Student: Which surface of the target does this minibinder cover? The target is the BREX protein BrxB from Bacillus cereus: MRRINERLDEILPKITDASFRENKGLGNEIGFYIFDYDPKYEMLVREHIVYMQERLKNDSSLHIREFDLYEVMLEILEEKGYLQKNIDMEQKKGSDFILNATRKALRLTSNNDLVVQYITDRVQPNDIVFLTGVGKVFPIIRSHTILNNLHKAVDNVPLVMFFPGTYDGLELVLFGEIKDDNYYRAFQLIDK

The binder, 63 residues long, starts as: LSPEERRAQRERLLYQQRLARSEFRKMLEAERAGMDPEEAERRIQAELARLSQNLNYVLAGYL

In silico complex, binder last:
């Protein structure tokens, strides 16, 4: 098991390497990547992401475009008028009703997923997309679901999901506890 | 954030935690169908305790 700081320090060199951005090994398909980590390092990972964004803030050829899924979810729900309604409805109808209603409001089961649309509307050609907040949106947004939906829609920029759990190239296990469905179309960004 | 906005944010996060615990419990019950009920419940409670700790990690700075 490699130390978390050693793995974090390898991210910036890897994503700035010319071969990473050129996508030459996979025809026209851009890679999706997972950086998995023990949840106890959450704050360290967040600090490192801020550091990488600062290091690249003046780079005109590469931009880290971060989407915190929790913040994206809240913004969409607020725009649709569901944010206060969800809180009120939980008190009246219980958690299962609200879970299903929220997933429906976000259109997570359709080709018109509003989280995906939010992201695709804002991605630019020189971006590397960082997905964060994965642990904050369970169970409303499941990790494999968002990756499958984004894989269909984001084909022109690299994407890195920061995943508080374990990924072995096939199985996503949130927090090392919650087995979701398999997702085999991503690579580990940095070996453990 | 104003005090009112911070309270609303905490309420939304606590609601997320309740949803997470409820959904995970249902998954665990499905996985342990057919196991001795007392042993299944002991394992489920241990797993829910670990979930709570991990939620505290990822919600650091919000609560």
């Amino acid at each position: 098991m490699r130390r978390i700081n050693e793995r974090l320090d390898e991210i910036l060199p890897k994503i700035t390497d010319a071969s990473f951005r050129e996508n030459k090994g996979l025809g026209n398909e851009i890679g999706f990547y997972i950086f998995d980590y023990d949840p106890k390092y959450e704050m360290l990972v967040r600090e490192h992401i801020v550091y990488m964004q600062e290091r690249l803030k003046n780079d005109s050829s590469l931009h880290i475009r971060e989407f915190d899924l929790y913040e994206v979810m809240l913004e969409i729900l607020e725009e649709k008028g569901y944010l206060q309604k969800n809180i009120d409805m939980e008190q009246k109808k219980g958690s299962d009703f609200i879970l299903n209603a929220t997933r429906k409001a976000l259109r997570l089961t359709s080709n018109n997923d509003l989280v995906v649309q939010y992201i695709t509307d804002r991605v630019q050609p020189n971006d590397i997309v960082f997905l964060t907040g994965v642990g904050k949106v369970f169970p409303i947004i499941r990790s494999h679901t968002i990756l499958n939906n984004l894989h269909k829609a984001v084909d022109n920029v690299p994407l890195v999901m920061f995943f508080p759990g374990t990924y072995d190239g096939l199985e996503l296990v949130l927090f090392g506890e919650i087995k979701d469905d398999n997702y085999y179309r991503a690579f580990q960004l940095i070996d453990k | 954030l104003s005090p009112e906005e911070r309270r609303a944010q905490r309420e939304r996060l606590l609601y997320q935690q309740r949803l997470a615990r409820s959904e995970f419990r249902k998954m665990l019950e499905a996985e342990r169908a057919g196991m001795d009920p007392e042993e299944a419940e002991r394992r489920i409670q241990a797993e829910l305790a670990r979930l709570s700790q991990n939620l505290n990690y990822v919600l650091a700075g919000y609560l």

Tutor: Its two helices cover a patch of BrxB made mostly of helices and loops. Target Y70, F138, P139, I140 and F175 offer nonpolar surface, among charged residues such as E90, D96, K136 and E177. All the structures and binding outcomes we discuss are computed predictions, not measurements.

Student: Would the binder bind better or worse after R50H, in its second helix?

Tutor: Neither; it is predicted to match the starting design. Arginine forms a salt bridge with target E177, and histidine hydrogen-bonds to the same residue, which may be a fair exchange.

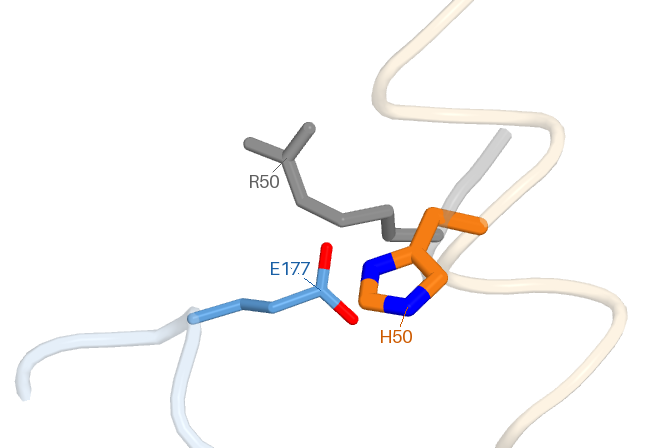
R50H beside target E177, with the old side chain in gray, the new one in orange and the target residue in blue. The close-ups each come from a single predicted structure, whose polar contacts are dashed; a bond that most other predictions lack is treated as absent in the text.

Student: Does L19S, in the first helix, disrupt association with the target?

Tutor: Yes, predicted binding is weaker. Leucine rests against target S95, P139 and I140, while serine reaches only P139. A small polar side chain probably leaves this largely nonpolar spot underfilled.

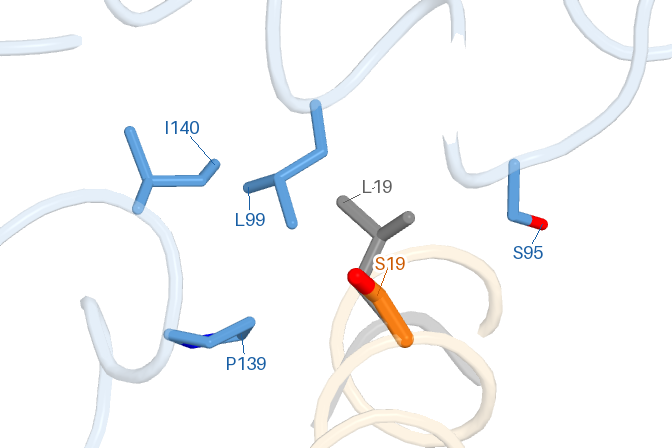
L19S with target S95, L99, P139 and I140.

Student: Would the F24T mutant be a stronger or a weaker candidate?

Tutor: Neither; it is modelled as equivalent. The first-helix phenylalanine lies against target E177 and I178, whereas threonine only grazes F138 and I178. The ring apparently contributes little.

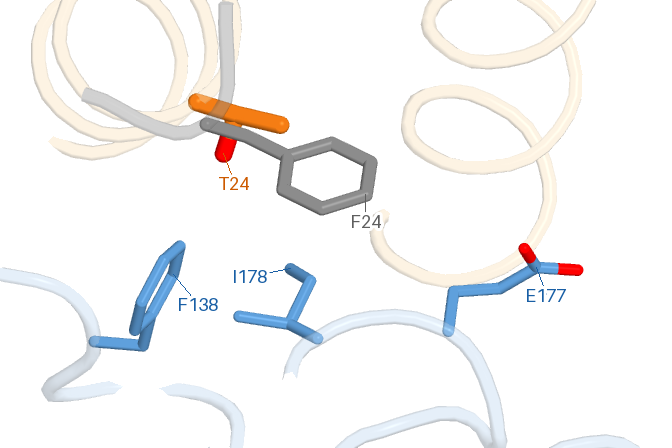
F24T with target F138, E177 and I178.

Student: What is the expected affinity change for E47H?

Tutor: None to speak of. This second-helix glutamate sits near another negative charge, target E177, and histidine replaces that pairing with a hydrogen bond. It looks favorable, so the contacts don't explain the lack of gain.

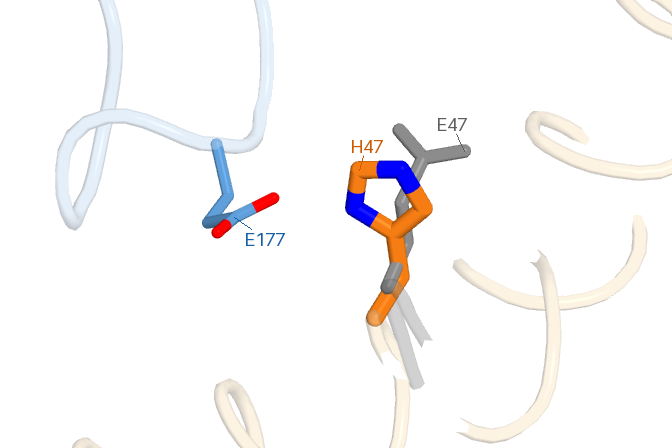
E47H beside target E177.

Student: Would binding be better or worse after L19I?

Tutor: It is expected to be similar. Isoleucine keeps target S95 and P139 and meets L99 instead of I140. An equally large hydrophobic side chain seems to do the same job.

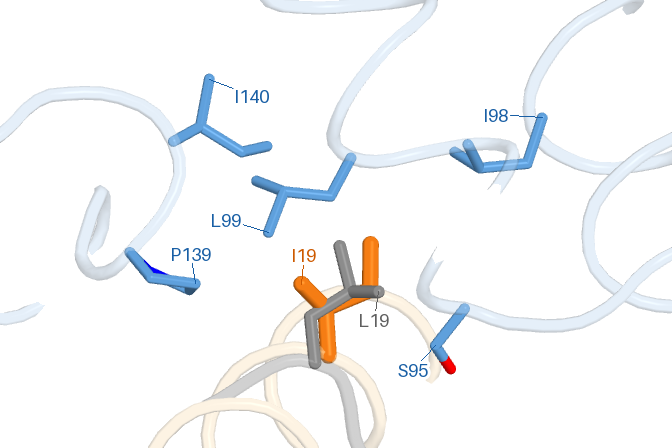
L19I among target S95, I98, L99, P139 and I140.

Student: Does L19E disrupt association?

Tutor: Yes, the prediction is far worse. Glutamate still touches target S95 and P139, but loses I140 and brings negative charge near target D96. Binder K26 also loses its salt bridge to D96. Repulsion probably adds to the cost of putting a charge on nonpolar surface.

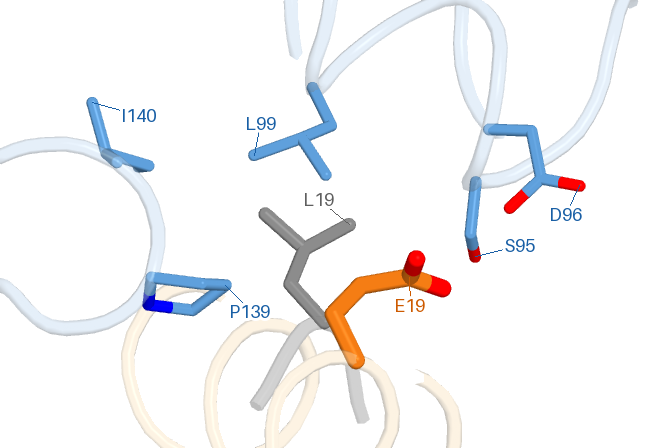
L19E with target S95, D96, P139 and I140.

Student: Is the R32Y mutant a stronger or a weaker candidate?

Tutor: Slightly stronger, by prediction, so it replaces the start as the best design so far. Neither side chain at this first-helix position makes lasting contact with BrxB, so the interface offers no explanation.

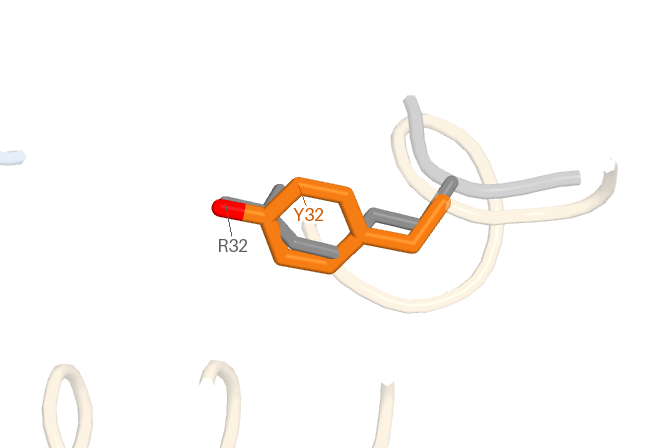
R32Y, with no target residue near enough to be drawn.

Student: With Y32 in place, what affinity change is expected from N54H?

Tutor: Essentially none. From the second helix, histidine touches target P39 and F175 and hydrogen-bonds to the F175 backbone, just as asparagine does.

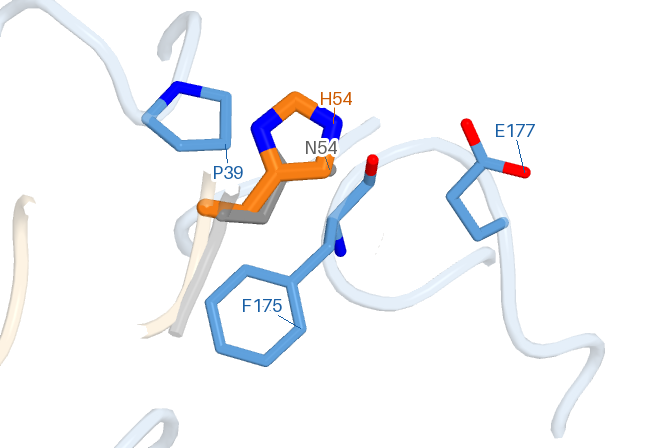
N54H with target P39, F175 and E177.

Student: Would the binder do better or worse with N54L?

Tutor: Neither, as modelled. Leucine stays against target P39 and F175 but cannot make that hydrogen bond, which suggests the bond is dispensable.

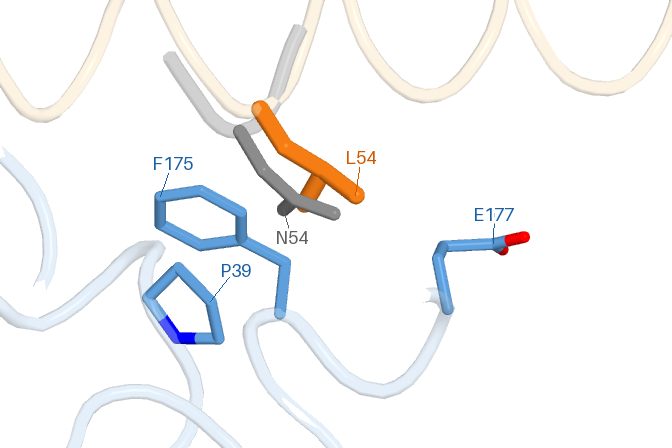
N54L with target P39, F175 and E177.

Student: Does R12L, in the first helix, disrupt association?

Tutor: No, predicted association is unaffected. Leucine keeps arginine's contact with target L83 and adds Y70. Those neighbors suit a nonpolar side chain, yet no clear benefit follows.

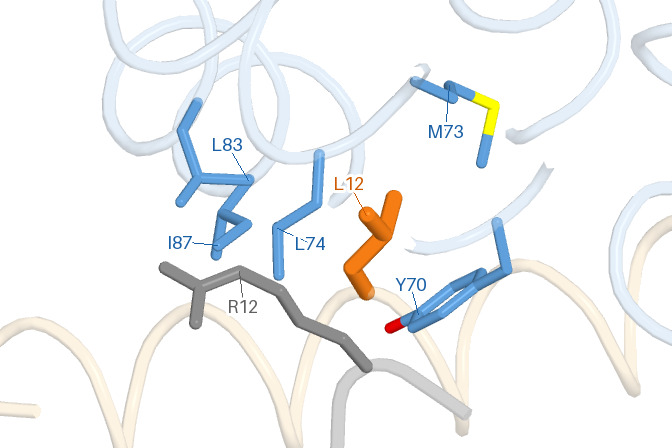
R12L among target Y70, M73, L74, L83 and I87.

Student: Would N54W make a stronger or a weaker candidate?

Tutor: Neither; the prediction is about level. Tryptophan keeps target F175 and reaches E177, giving up P39 and the backbone hydrogen bond. Binder R50 also loses its salt bridge to E177, so gains and losses may cancel.

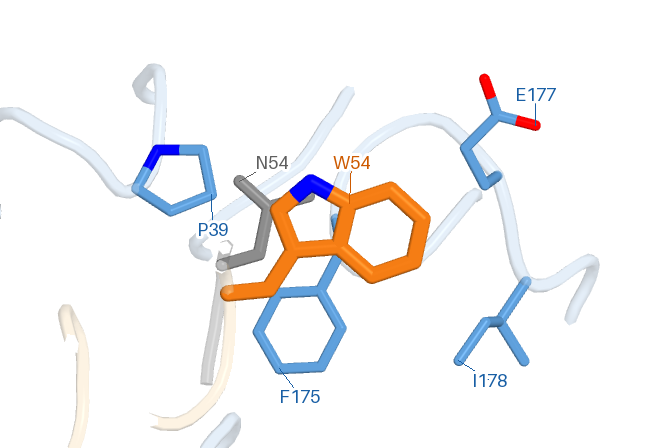
N54W with target P39, F175, E177 and I178.

Student: How is affinity expected to change with K26N?

Tutor: Hardly at all. The salt bridge from the first helix to target D96 becomes a hydrogen bond, so a neutral polar partner appears sufficient there.

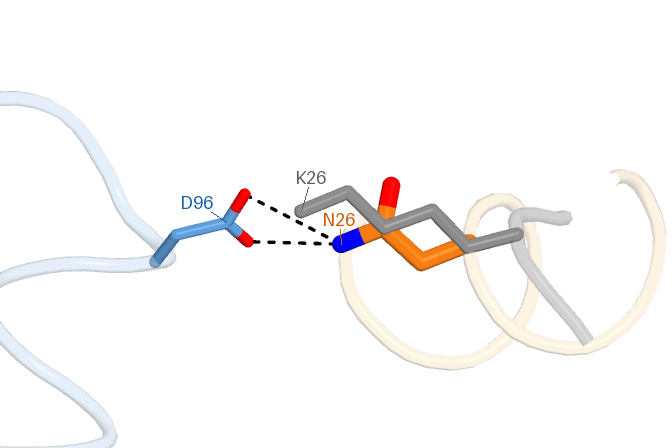
K26N beside target D96.

Student: Would the binder bind better or worse after L59F, at the end of the second helix?

Tutor: Far better, the prediction says, and this becomes the best design so far. Leucine lies against target K136; phenylalanine keeps that contact and extends to Y70. The larger ring plausibly fills the space between the lysine's hydrocarbon stem and the tyrosine. Target Y70 also gains contact with binder Q16 and loses most of its contact with binder L13.

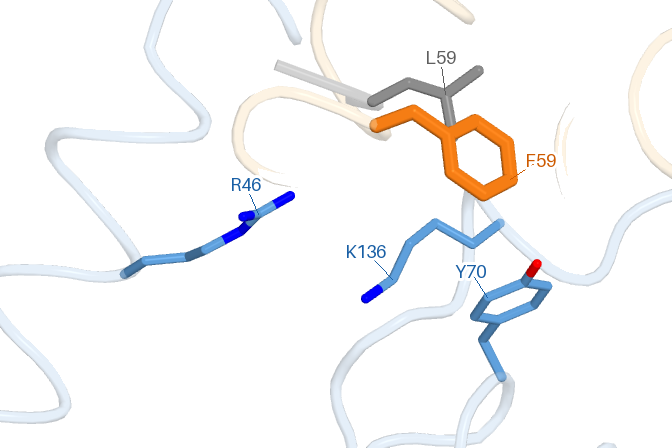
L59F with target R46, Y70 and K136.

Student: Does adding L13A to that design disrupt association?

Tutor: No, predicted association is slightly promoted, making this the best design so far. Both leucine and alanine at this first-helix position only brush target Y70. A smaller residue may leave more room now that binder F59 meets the same tyrosine, but the contacts don't establish that.

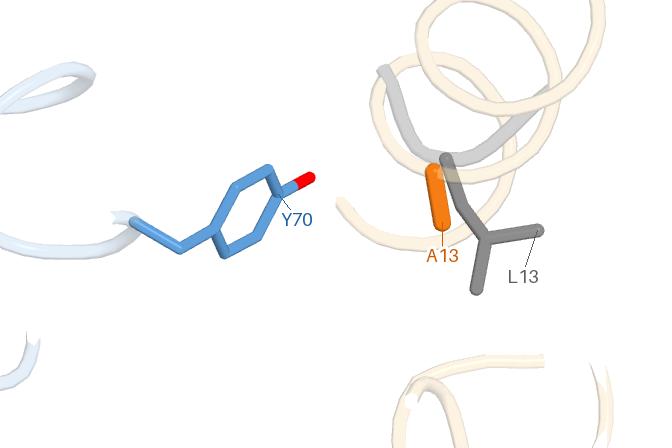
L13A beside target Y70.

Student: With Y32, F59 and A13 in the binder, is the L19I mutant stronger or weaker?

Tutor: Again it is computed to be equivalent. Isoleucine holds on to target S95 and P139 and loses I140. Losing I140 alone therefore seems unlikely to explain the serine and glutamate results; their polarity is the likelier cause.

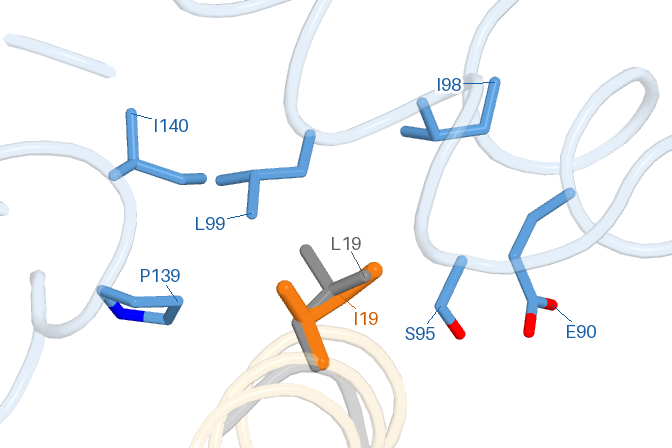
L19I with target S95, L99, P139 and I140.

Student: What is the expected affinity change for Y15F?

Tutor: Nothing appreciable. Either ring sits on the first helix against target N86, I87, E90 and I98, so the hydroxyl seems unnecessary.

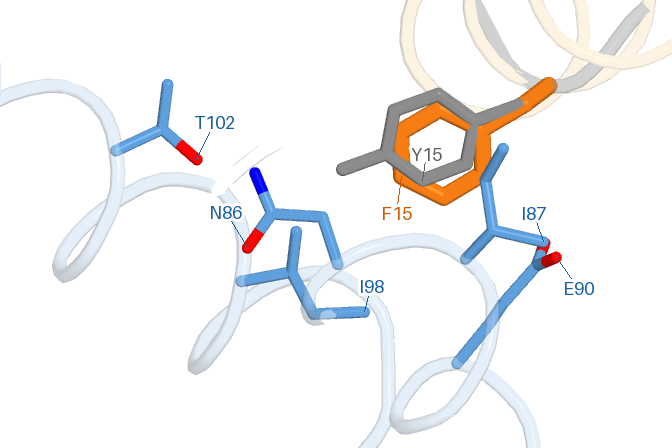
Y15F among target N86, I87, E90, I98 and T102.

Student: Would binding be better or worse after A20F?

Tutor: Neither, it is predicted to be similar. This first-helix alanine touches only target F138, while phenylalanine also reaches L174, F175 and I178. Binder M27 loses target F138 and binder F24 loses target E177, so the ring may partly be taking over from its neighbors.

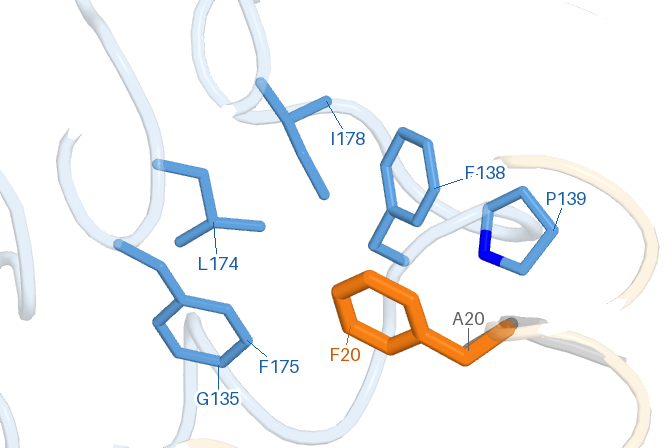
A20F with target F138, L174, F175 and I178.

Student: Does Y62M, in the binder's terminal loop, disrupt association?

Tutor: No, modelled association is about the same. Tyrosine touches target Y70 and hydrogen-bonds to E71 and K136, while methionine keeps only Y70. The backbone hydrogen bonds from binder V58 and A60 to target R46 go too. The contacts don't explain why these losses cost so little.

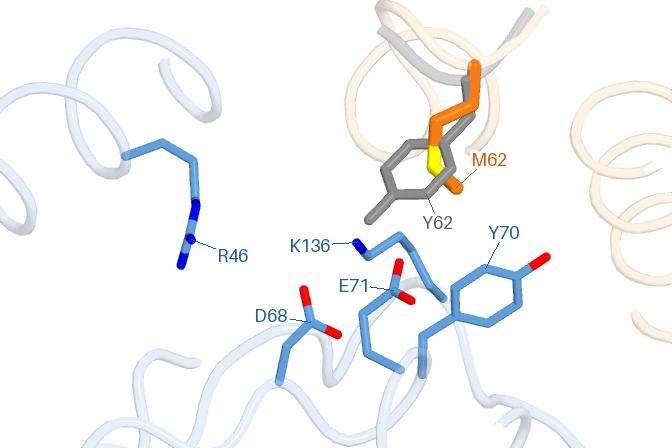
Y62M with target R46, D68, Y70, E71 and K136.

Student: Which design ranks best overall?

Tutor: The one carrying R32Y, L59F and L13A. It is predicted to bind far better than the start, with a confidently modelled interface: LSPEERRAQRERALYQQRLARSEFRKMLEAEYAGMDPEEAERRIQAELARLSQNLNYVFAGYL

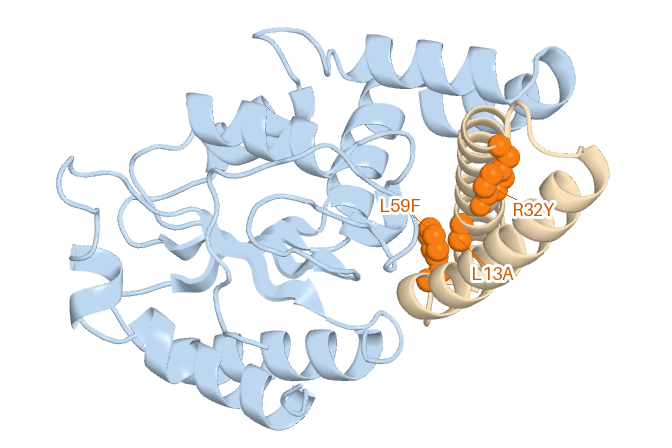
The final complex, with the target in pale blue, the binder in pale orange and the side chains that differ from the start as orange spheres.

Student: So what does BrxB want from a binder?

Tutor: The predictions favor well-placed hydrophobic side chains at two binder positions above all: phenylalanine at 59, against target Y70 and K136, and leucine or isoleucine at 19, against target S95 and P139. Alanine at 13 helps slightly alongside F59, as does tyrosine at 32 in its own right, both for uncertain reasons.

Binder Q16 hydrogen-bonds to the target backbone from K136 to F138, binder R18 pairs with target E90, and binder L51, L55 and V58 gather around target F175, though no mutant tests their importance. Binder position 15 accepts tyrosine or phenylalanine, and positions 12, 20, 24, 26, 47, 50, 54 and 62 tolerate the substitutions tried, so extra contacts alone promise no gain. What the predictions disfavor is a small polar residue at binder position 19 and, far more, a negative charge there, next to target D96.